# Shaping a minibinder against a HIT domain protein

The target is a HIT (histidine triad) domain-containing protein from the Patescibacteria group, possibly one domain of a longer chain. The binder is a helical minibinder of 90 residues.

Target sequence: MEDTIFMKIVRREIPAEIVYEDADTLAFLDVKPTTPGHTLVMPKKLAENIFDVEEKDLEAVMRTVRKIAPAVRDAVGAHGVHINSNHGEAAGQLVPHLHFHIIPRLSREEFSNWPQKNYLAGVAAEIAAKIRANLA

Starting binder: SSKRAYLNFLLRQQSRMVDARKKFEAGKISAEEAKKRALETIEEAYEKGKEEDKEKFAEALKIIDDNEELSLDQLEEIKNIVGYVILSNI

The predicted pose of the binder on its target:
């Protein structure tokens, strides 16, 4: 896949409220924000998600996230940010172009908590062992 | 998915606006032809667009209907309205 909606923003073919750009990355406002200041950060070099991105490109994106998150937070008077990214259709990825959300938060009460569940006995240890094996 | 199909439909409409503006700027089509292409593009977007997007396409139609000829800036404005709808659907 060589073109995405986000590549059209990089080329200025679709306008966006760009808040930061360097040689490797672009950041712009979401037009339907979860909260005011909701910002998207992406590499200019096309990568679909965490599973195919080159390490250097992911590092550049995360440096930009670190750099601009305080500015995003402060611009809207937020007291924190939620940072997330979806990788794969099962996780809710719609646009096949790696991007991170910076979502300002005024308080914890604004949004519901992540669901919490329990493991059956021994299942956590089994899963952990499988993860370690796949990393070997 | 129907979501991806709609995004592809919207991308086609934006491409039509880009092409019309580019050709008008280059002198390859007349002002009358550029307006005709903009109208055809946005009428199709309005007719086939999701209900929640029709208000934006109506804004683009108003620009077309209010002007006997469209400037390059107005063609760009219409293109950008389509771009906004694209972004609101991702």
């Amino acid at each position: 896949m060589e073109d995405t909606i986000f590549m059209k923003i990089v080329r200025r073919e679709i306008p966006a409220e760009i808040v930061y750009e360097d040689a490797d990355t672009l950041a712009f406002l979401d037009v339907k924000p979860t909260t005011p200041g909701h910002t998207l950060v992406m590499p200019k070099k096309l990568a679909e998600n965490i599973f195919d991105v080159e390490e250097k490109d992911l590092e550049a994106v995360m440096r930009t996230v670190r750099k601009i998150a305080p500015a995003v937070r402060d611009a809207v008077g937020a007291h924190g940010v939620h940072i997330n990214s979806n990788h794969g259709e099962a996780a809710g990825q719609l646009v096949p172009h790696l991007h991170f959300h910076i979502i300002p938060r005024l308080s914890r009460e604004e949004f519901s908590n992540w669901p919490q569940k329990n493991y059956l006995a021994g299942v956590a240890a089994e899963i952990a062992a499988k993860i370690r094996a796949n990393l070997a | 998915s129907s979501k991806r199909a709609y995004l592809n439909f919207l991308l086609r409409q934006q491409s039509r606006m880009v092409d019309a503006r580019k050709k008008f700027e280059a002198g390859k089509i007349s002002a009358e032809e550029a307006k005709k292409r903009a109208l055809e593009t946005i009428e199709e977007a309005y007719e086939k667009g999701k209900e929640e997007d029709k208000e934006k396409f109506a804004e683009a139609l108003k620009i077309i209907d209010d002007n006997e000829e469209l400037s390059l800036d107005q063609l760009e404005e219409i293109k950008n309205i389509v771009g906004y709808v694209i972004l609101s659907n991702i």

The site on the target combines helix residues such as I5, F6, K8 and I9 with loop residues E13 to P15, V31, K32 and L94 to P96. The binder faces it with helices 1 and 4. Every structure and outcome here comes from prediction rather than measurement. Each candidate is made from, and compared with, the best design so far, which we call the template.

## The two helices and the binder's tail

Is the variant with L11V, I86L and I90T a stronger binder? No, it is predicted to bind about as well. In helix 1, the shorter V11 only grazes the target's I5 and K8. L86 in helix 4 keeps the target's I5 but loses I14, and T90 at the tail keeps I5 and V95 but loses F6. New hydrogen bonds from binder Q14 and S15 to target K8 may compensate. The starting design remains the template.

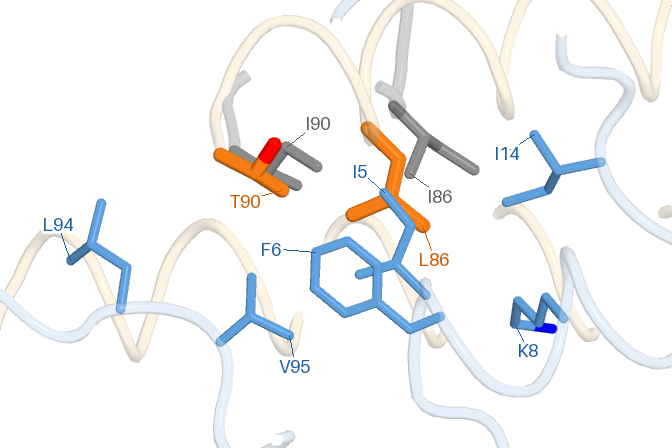
I90T and I86L near target I5, F6, I14 and V95, with old side chains gray, new ones orange and target residues blue. Each close-up shows one of several predicted models, with close polar atoms joined by dashes; some don't hold up in repeat predictions, and the text doesn't count them.

What is the expected binding outcome of L7M? Probably diminished binding. L7, in helix 1, rests against the target's I5 and L94, whereas the methionine candidate cannot be placed reliably on the target. Both residues are hydrophobic, so shape or rigidity may matter here as well.

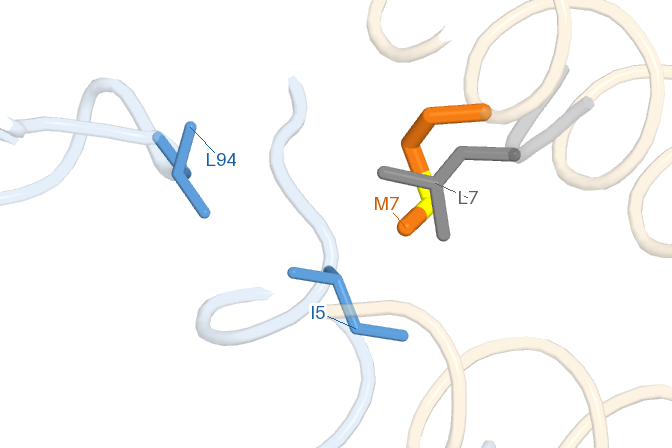
L7M beside target I5 and L94.

Is the variant with K79A and I90M predicted to be the better binder? No, it is predicted to be comparable. Alanine in helix 4 gives up the hydrogen bond from K79 to the backbone of target E13, while M90 preserves the tail's contacts with target I5, F6 and V95. Binder R4 and Q14 gain hydrogen bonds, perhaps offsetting the loss. The template stays.

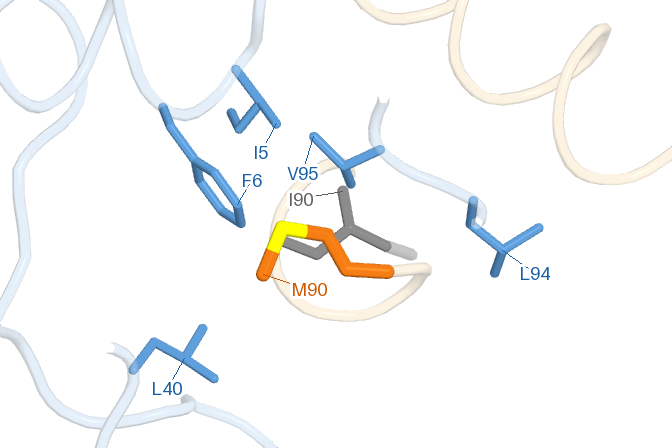
I90M among target I5, F6, L40, L94 and V95.

Is binding impaired by N89Y? Yes, the prediction is that it is impaired. N89, at the end of helix 4, only brushes the target's L94, yet tyrosine leaves the binder without a dependable docking position. So light a contact does not explain the loss.

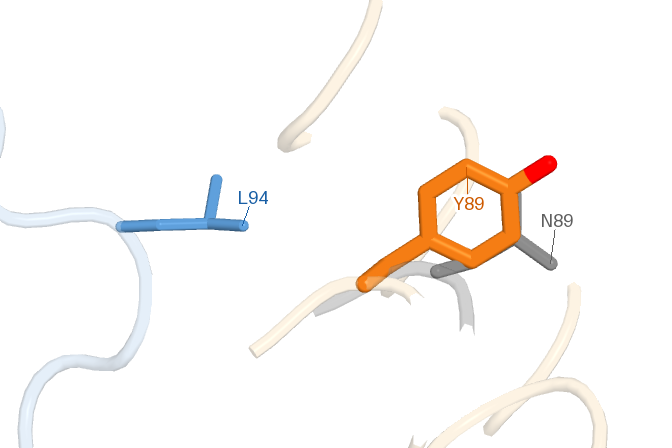
N89Y near target L94.

With R4Y, I86V and N89Q, is binding tightened or loosened? Loosened, by the look of the prediction. R4 in helix 1 and N89 lie at the fringe, by the target's L94, while I86 meets its I5 and I14. The changes remove a charge, shorten a hydrophobic side chain and lengthen an amide. No clear binding arrangement emerges, and we cannot single out a cause.

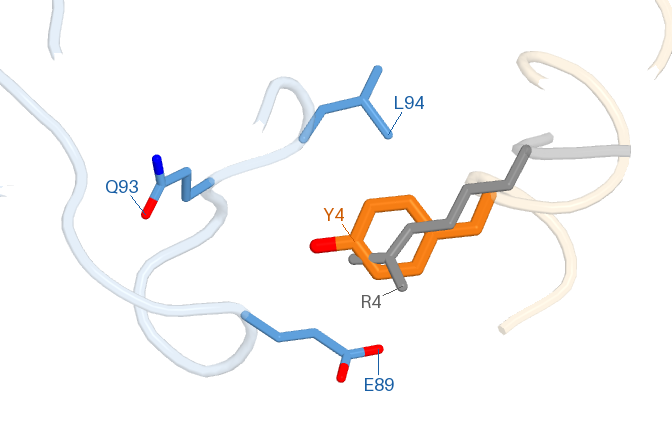
R4Y near target E89, Q93 and L94.

## Helix 4 and the target's hydrophobic surface

Do L11P, K79R and L87Y make the association less stable? Yes, it is predicted to be much less stable, and the binder's placement becomes uncertain. Proline could disrupt helix 1 where L11 meets target I5 and K8. Tyrosine may also crowd the space L87 fills against target I9, I14 and V31. Arginine retains the charge at 79, but its effect cannot be separated.

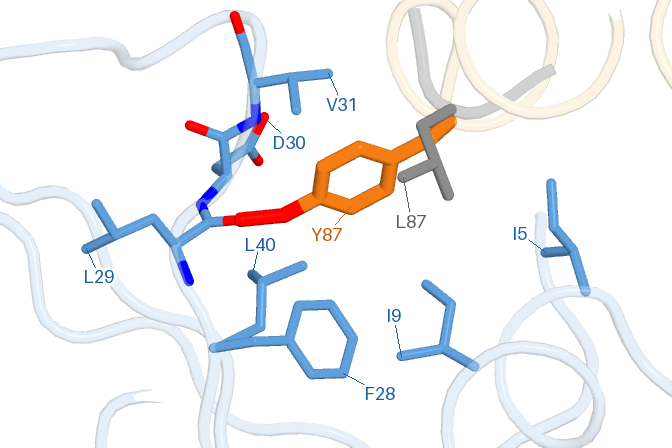
L87Y among target I5, I9, F28, V31 and L40.

Is the S88P variant a stronger binder? No, it is predicted to be far weaker, with no convincing bound structure. S88 lies against the target's K32. Proline cannot donate a backbone hydrogen bond, so it probably distorts the end of helix 4, between the binder's hydrophobic L87 and I90.

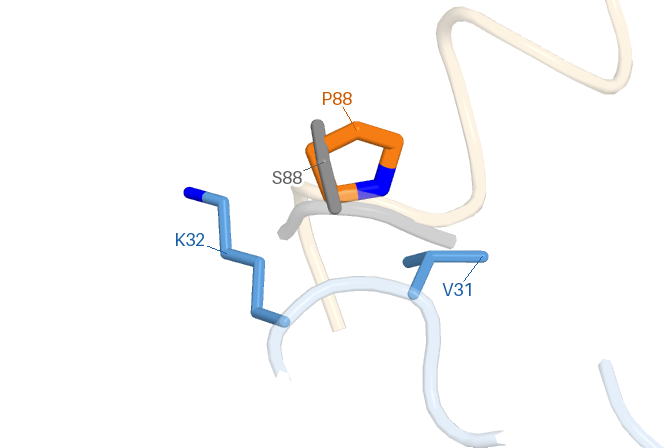
S88P beside target V31 and K32.

What is the expected outcome of R4L, Q14M and L87F? Probably greatly diminished binding, with no settled docking position. Methionine replaces the binder's Q14, which hydrogen-bonds from helix 1 to the backbone of target E13, and leucine removes the charge at 4. An aromatic ring at 87 again accompanies a large loss, which suggests crowding without isolating it.

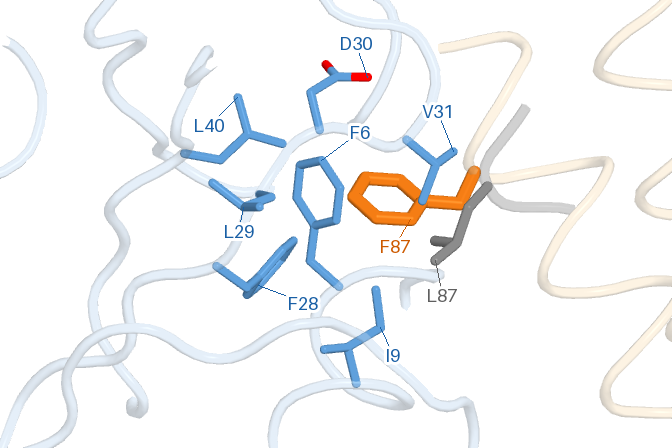
L87F among target F6, I9, F28, V31 and L40.

## The edges of the site

Is the R4M variant predicted to be the better binder? No, it is predicted to be worse, and its position on the target is unresolved. R4 makes only glancing contact with target Q93 and L94. Methionine keeps much of the length but none of the charge, so a positive side chain may help here, though the contacts do not show how.

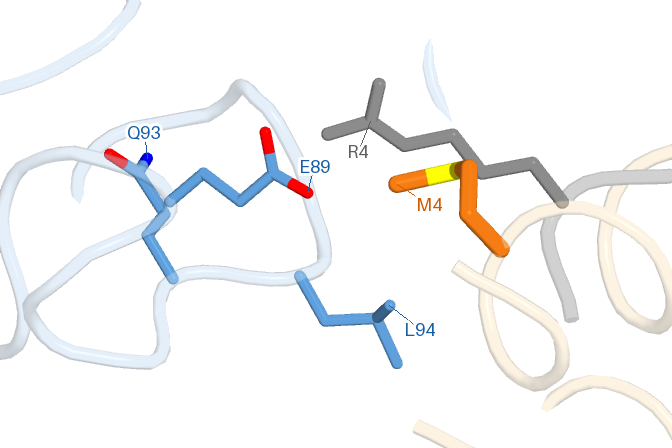
R4M near target E89, Q93 and L94.

Is binding impaired by K79L and Y84L? Yes, it is expected to be impaired, and no trustworthy complex forms in the model. In helix 4, leucine cannot supply K79's hydrogen bond to target E13 or Y84's broad ring against target V31. Since the candidate with K79A held its ground, Y84L is a plausible suspect, but neither change is tested alone.

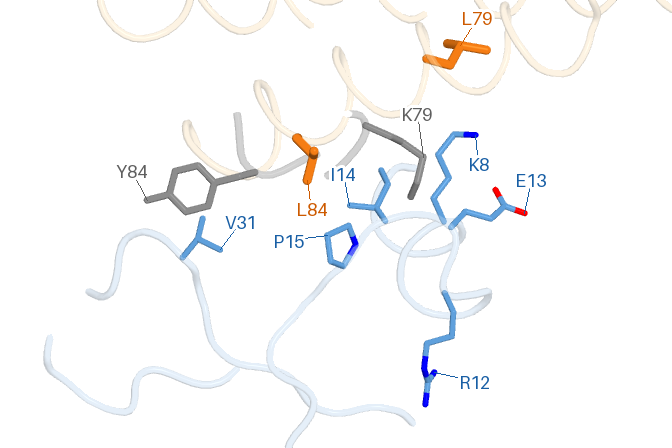
Y84L and K79L near target E13, I14, P15 and V31.

## Helix 1 along the target's I5 and K8

With L7Y and S15D, is binding tightened or loosened? Greatly tightened, according to the prediction. Y7 retains leucine's contacts with target I5 and L94, extends to V95 and P96, and hydrogen-bonds to the backbone of I5. Tyrosine suits a spot that offers both nonpolar surface and a polar backbone group. S15 had no lasting contact, but D15 forms a salt bridge with target K8, despite lying near the like-charged D3. Binder S1 also gains hydrogen bonds to target E89. The two changes share the credit, and this candidate becomes the template.

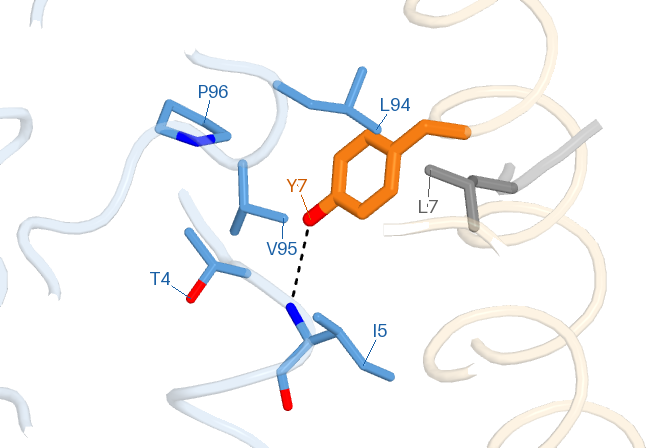
L7Y among target T4, I5, L94, V95 and P96.

## Contacts with the target's loops

Does S88D make the association less stable? Yes, it is predicted to be less stable. Aspartate beside the target's K32 looks attractive, but it gains a backbone hydrogen bond and no salt bridge. Meanwhile, binder Y84 trades target V31 for P15. The charge may be poorly accommodated, or it may nudge helix 4 out of place.

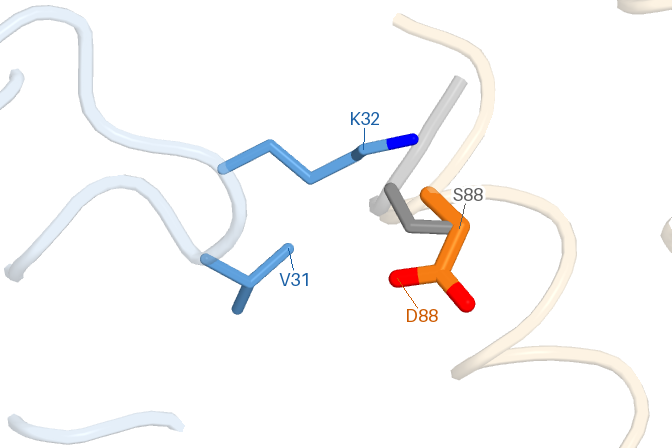
S88D beside target V31 and K32.

Is the variant with N80F, I86W and S88D a stronger binder? No, it is predicted to be much weaker, and the model finds no firm placement. Large rings replace the helix 4 residues that meet target P15 and I5. S88D is already unfavorable alone, and the added bulk plausibly deepens the loss.

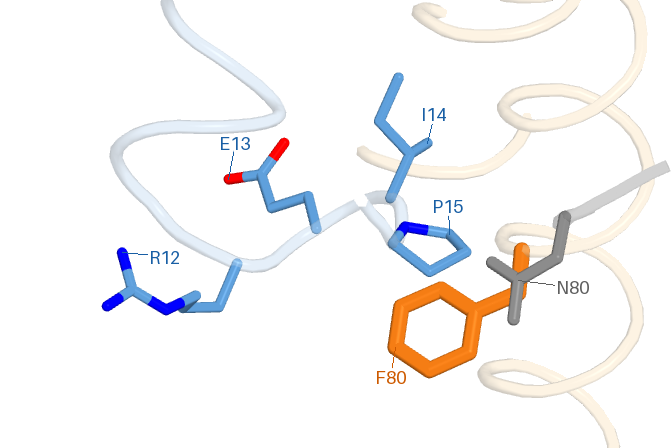
N80F near target R12, E13, I14 and P15.

What is the expected outcome of Q14R, N80D and S88A? Probably much poorer binding. Binder R14 reaches target I14 and the backbone of E13, but brings a positive charge close to K8, which glutamine simply rested against. D80 and A88 keep their contacts with target P15 and K32, while binder Y7 loses P96 and L11 loses K8. Repulsion may contribute, though the three changes cannot be disentangled.

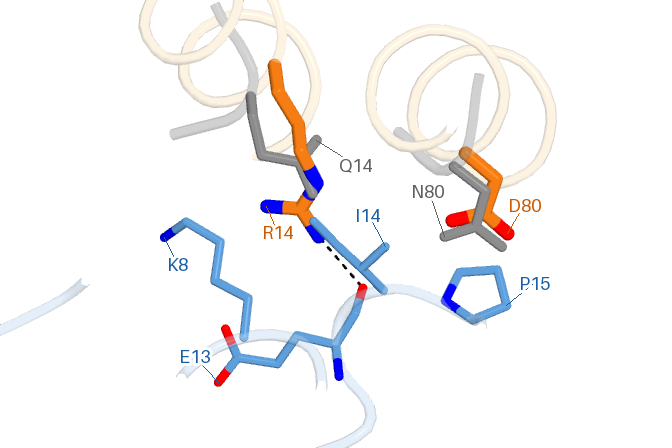
Q14R and N80D near target K8, E13, I14 and P15.

Is the N80Q variant predicted to be the better binder? No, it is predicted to be worse. Glutamine keeps the amide and the contact with target P15, but is one carbon longer. A distant hydrogen bond from binder S1 to target E89 disappears, and the local contacts offer no clear explanation.

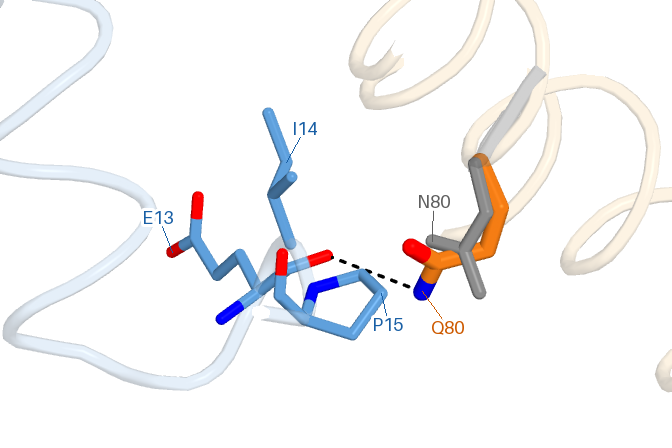
N80Q beside target E13, I14 and P15.

Is binding impaired by Q14H? Not at all; it is predicted to be enhanced. Where glutamine only leaned on target K8, histidine hydrogen-bonds to K8 and the backbone of E13, and lies against K8, E13 and I14. A compact, usually neutral ring seems able to combine polar bonding with close fit, without arginine's charge. Binder V18 also reaches target E13. This candidate becomes the template.

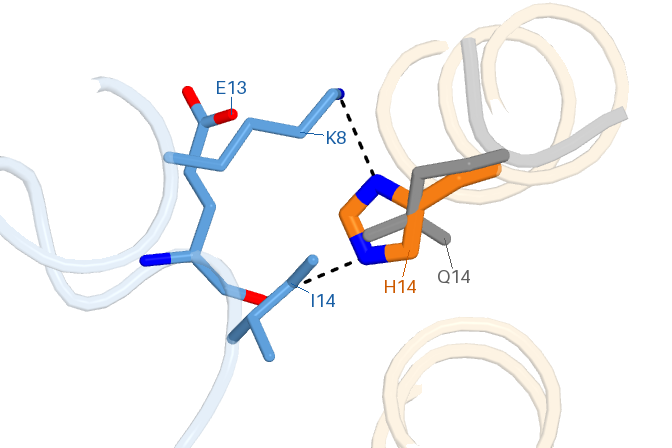
Q14H among target K8, E13 and I14.

With N80L, is binding tightened or loosened? Greatly loosened, as modelled. Leucine still touches target P15, but binder H14 and V18 both lose hold of target E13. Since the longer polar glutamine and the similarly sized nonpolar leucine both do worse, this position seems to need asparagine's particular size and polarity.

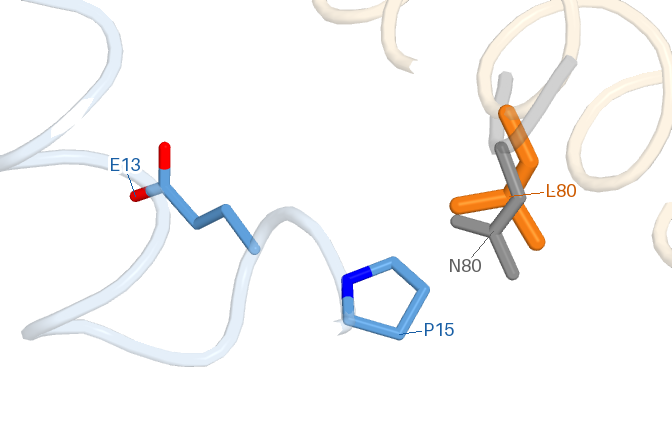
N80L near target E13 and P15.

## The polar positions along helix 1

Does D15N make the association less stable? No, predicted stability is about the same. The salt bridge to target K8 becomes a hydrogen bond and the like-charge pairing with target D3 disappears, effects that may cancel. Binder H14 also loses its bond to target E13. A negative charge at 15 appears optional, and the template keeps D15.

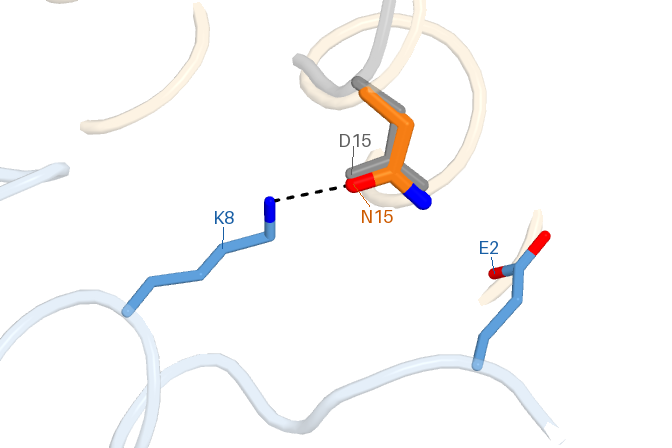
D15N near target E2 and K8.

Is the variant with R4K, V18H and I86A a stronger binder? Yes, it is predicted to be stronger. K4 retains the positive charge and the contact with target L94, and H18 takes over valine's place against target E13. A86 in helix 4 only skims target I5, while binder L87 regains I9 and loses F28, and H14 loses K8. These contacts do not explain the gain, and no single change can claim it. All three are carried forward.

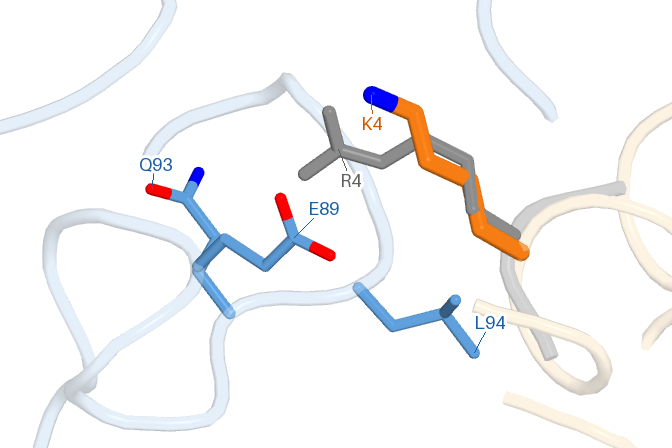
R4K near target E89, Q93 and L94.

## The whole interface

That candidate is the best overall, carrying R4K, L7Y, Q14H, S15D, V18H and I86A. It is predicted to bind far better than the starting design, and its interface is modelled with confidence.

Final binder: SSKKAYYNFLLRQHDRMHDARKKFEAGKISAEEAKKRALETIEEAYEKGKEEDKEKFAEALKIIDDNEELSLDQLEEIKNIVGYVALSNI

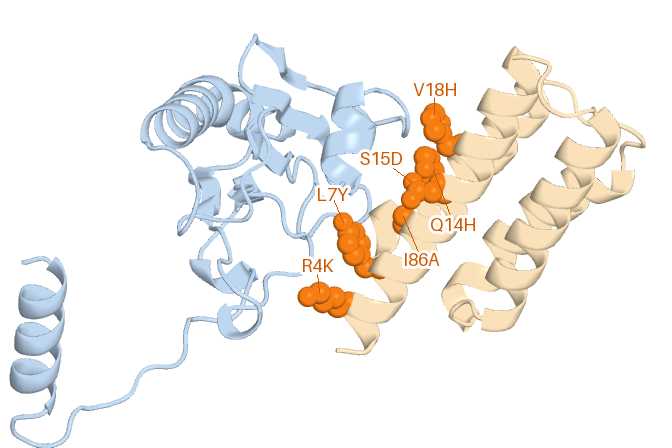
The final complex, with the target pale blue, the binder pale orange and side chains that differ from the start shown as orange spheres.

What, then, does this target want? The predictions favor a hydrophobic center around its I5, covered by the binder's Y7, L11, L87 and I90. Tyrosine at 7 adds a backbone hydrogen bond and reaches target V95 and P96. Leucine suits 87, where aromatic rings appear only in much poorer combinations. Positions 86 and 90 look more forgiving, with alanine accepted at 86 and methionine or threonine at 90, each alongside other changes.

Around that center, the predictions favor histidine at binder position 14 against target E13 and I14, aspartate or asparagine at 15 facing target K8, and a positive side chain at 4 near target L94. On helix 4 they favor keeping N80 against target P15 and S88 against K32, and probably Y84 against V31.

They disfavor methionine at binder positions 4 and 7, glutamine or leucine at 80, aspartate or proline at 88 and tyrosine at 89. With less certainty, they also argue against proline at 11 and a positive charge at 14, beside the target's K8.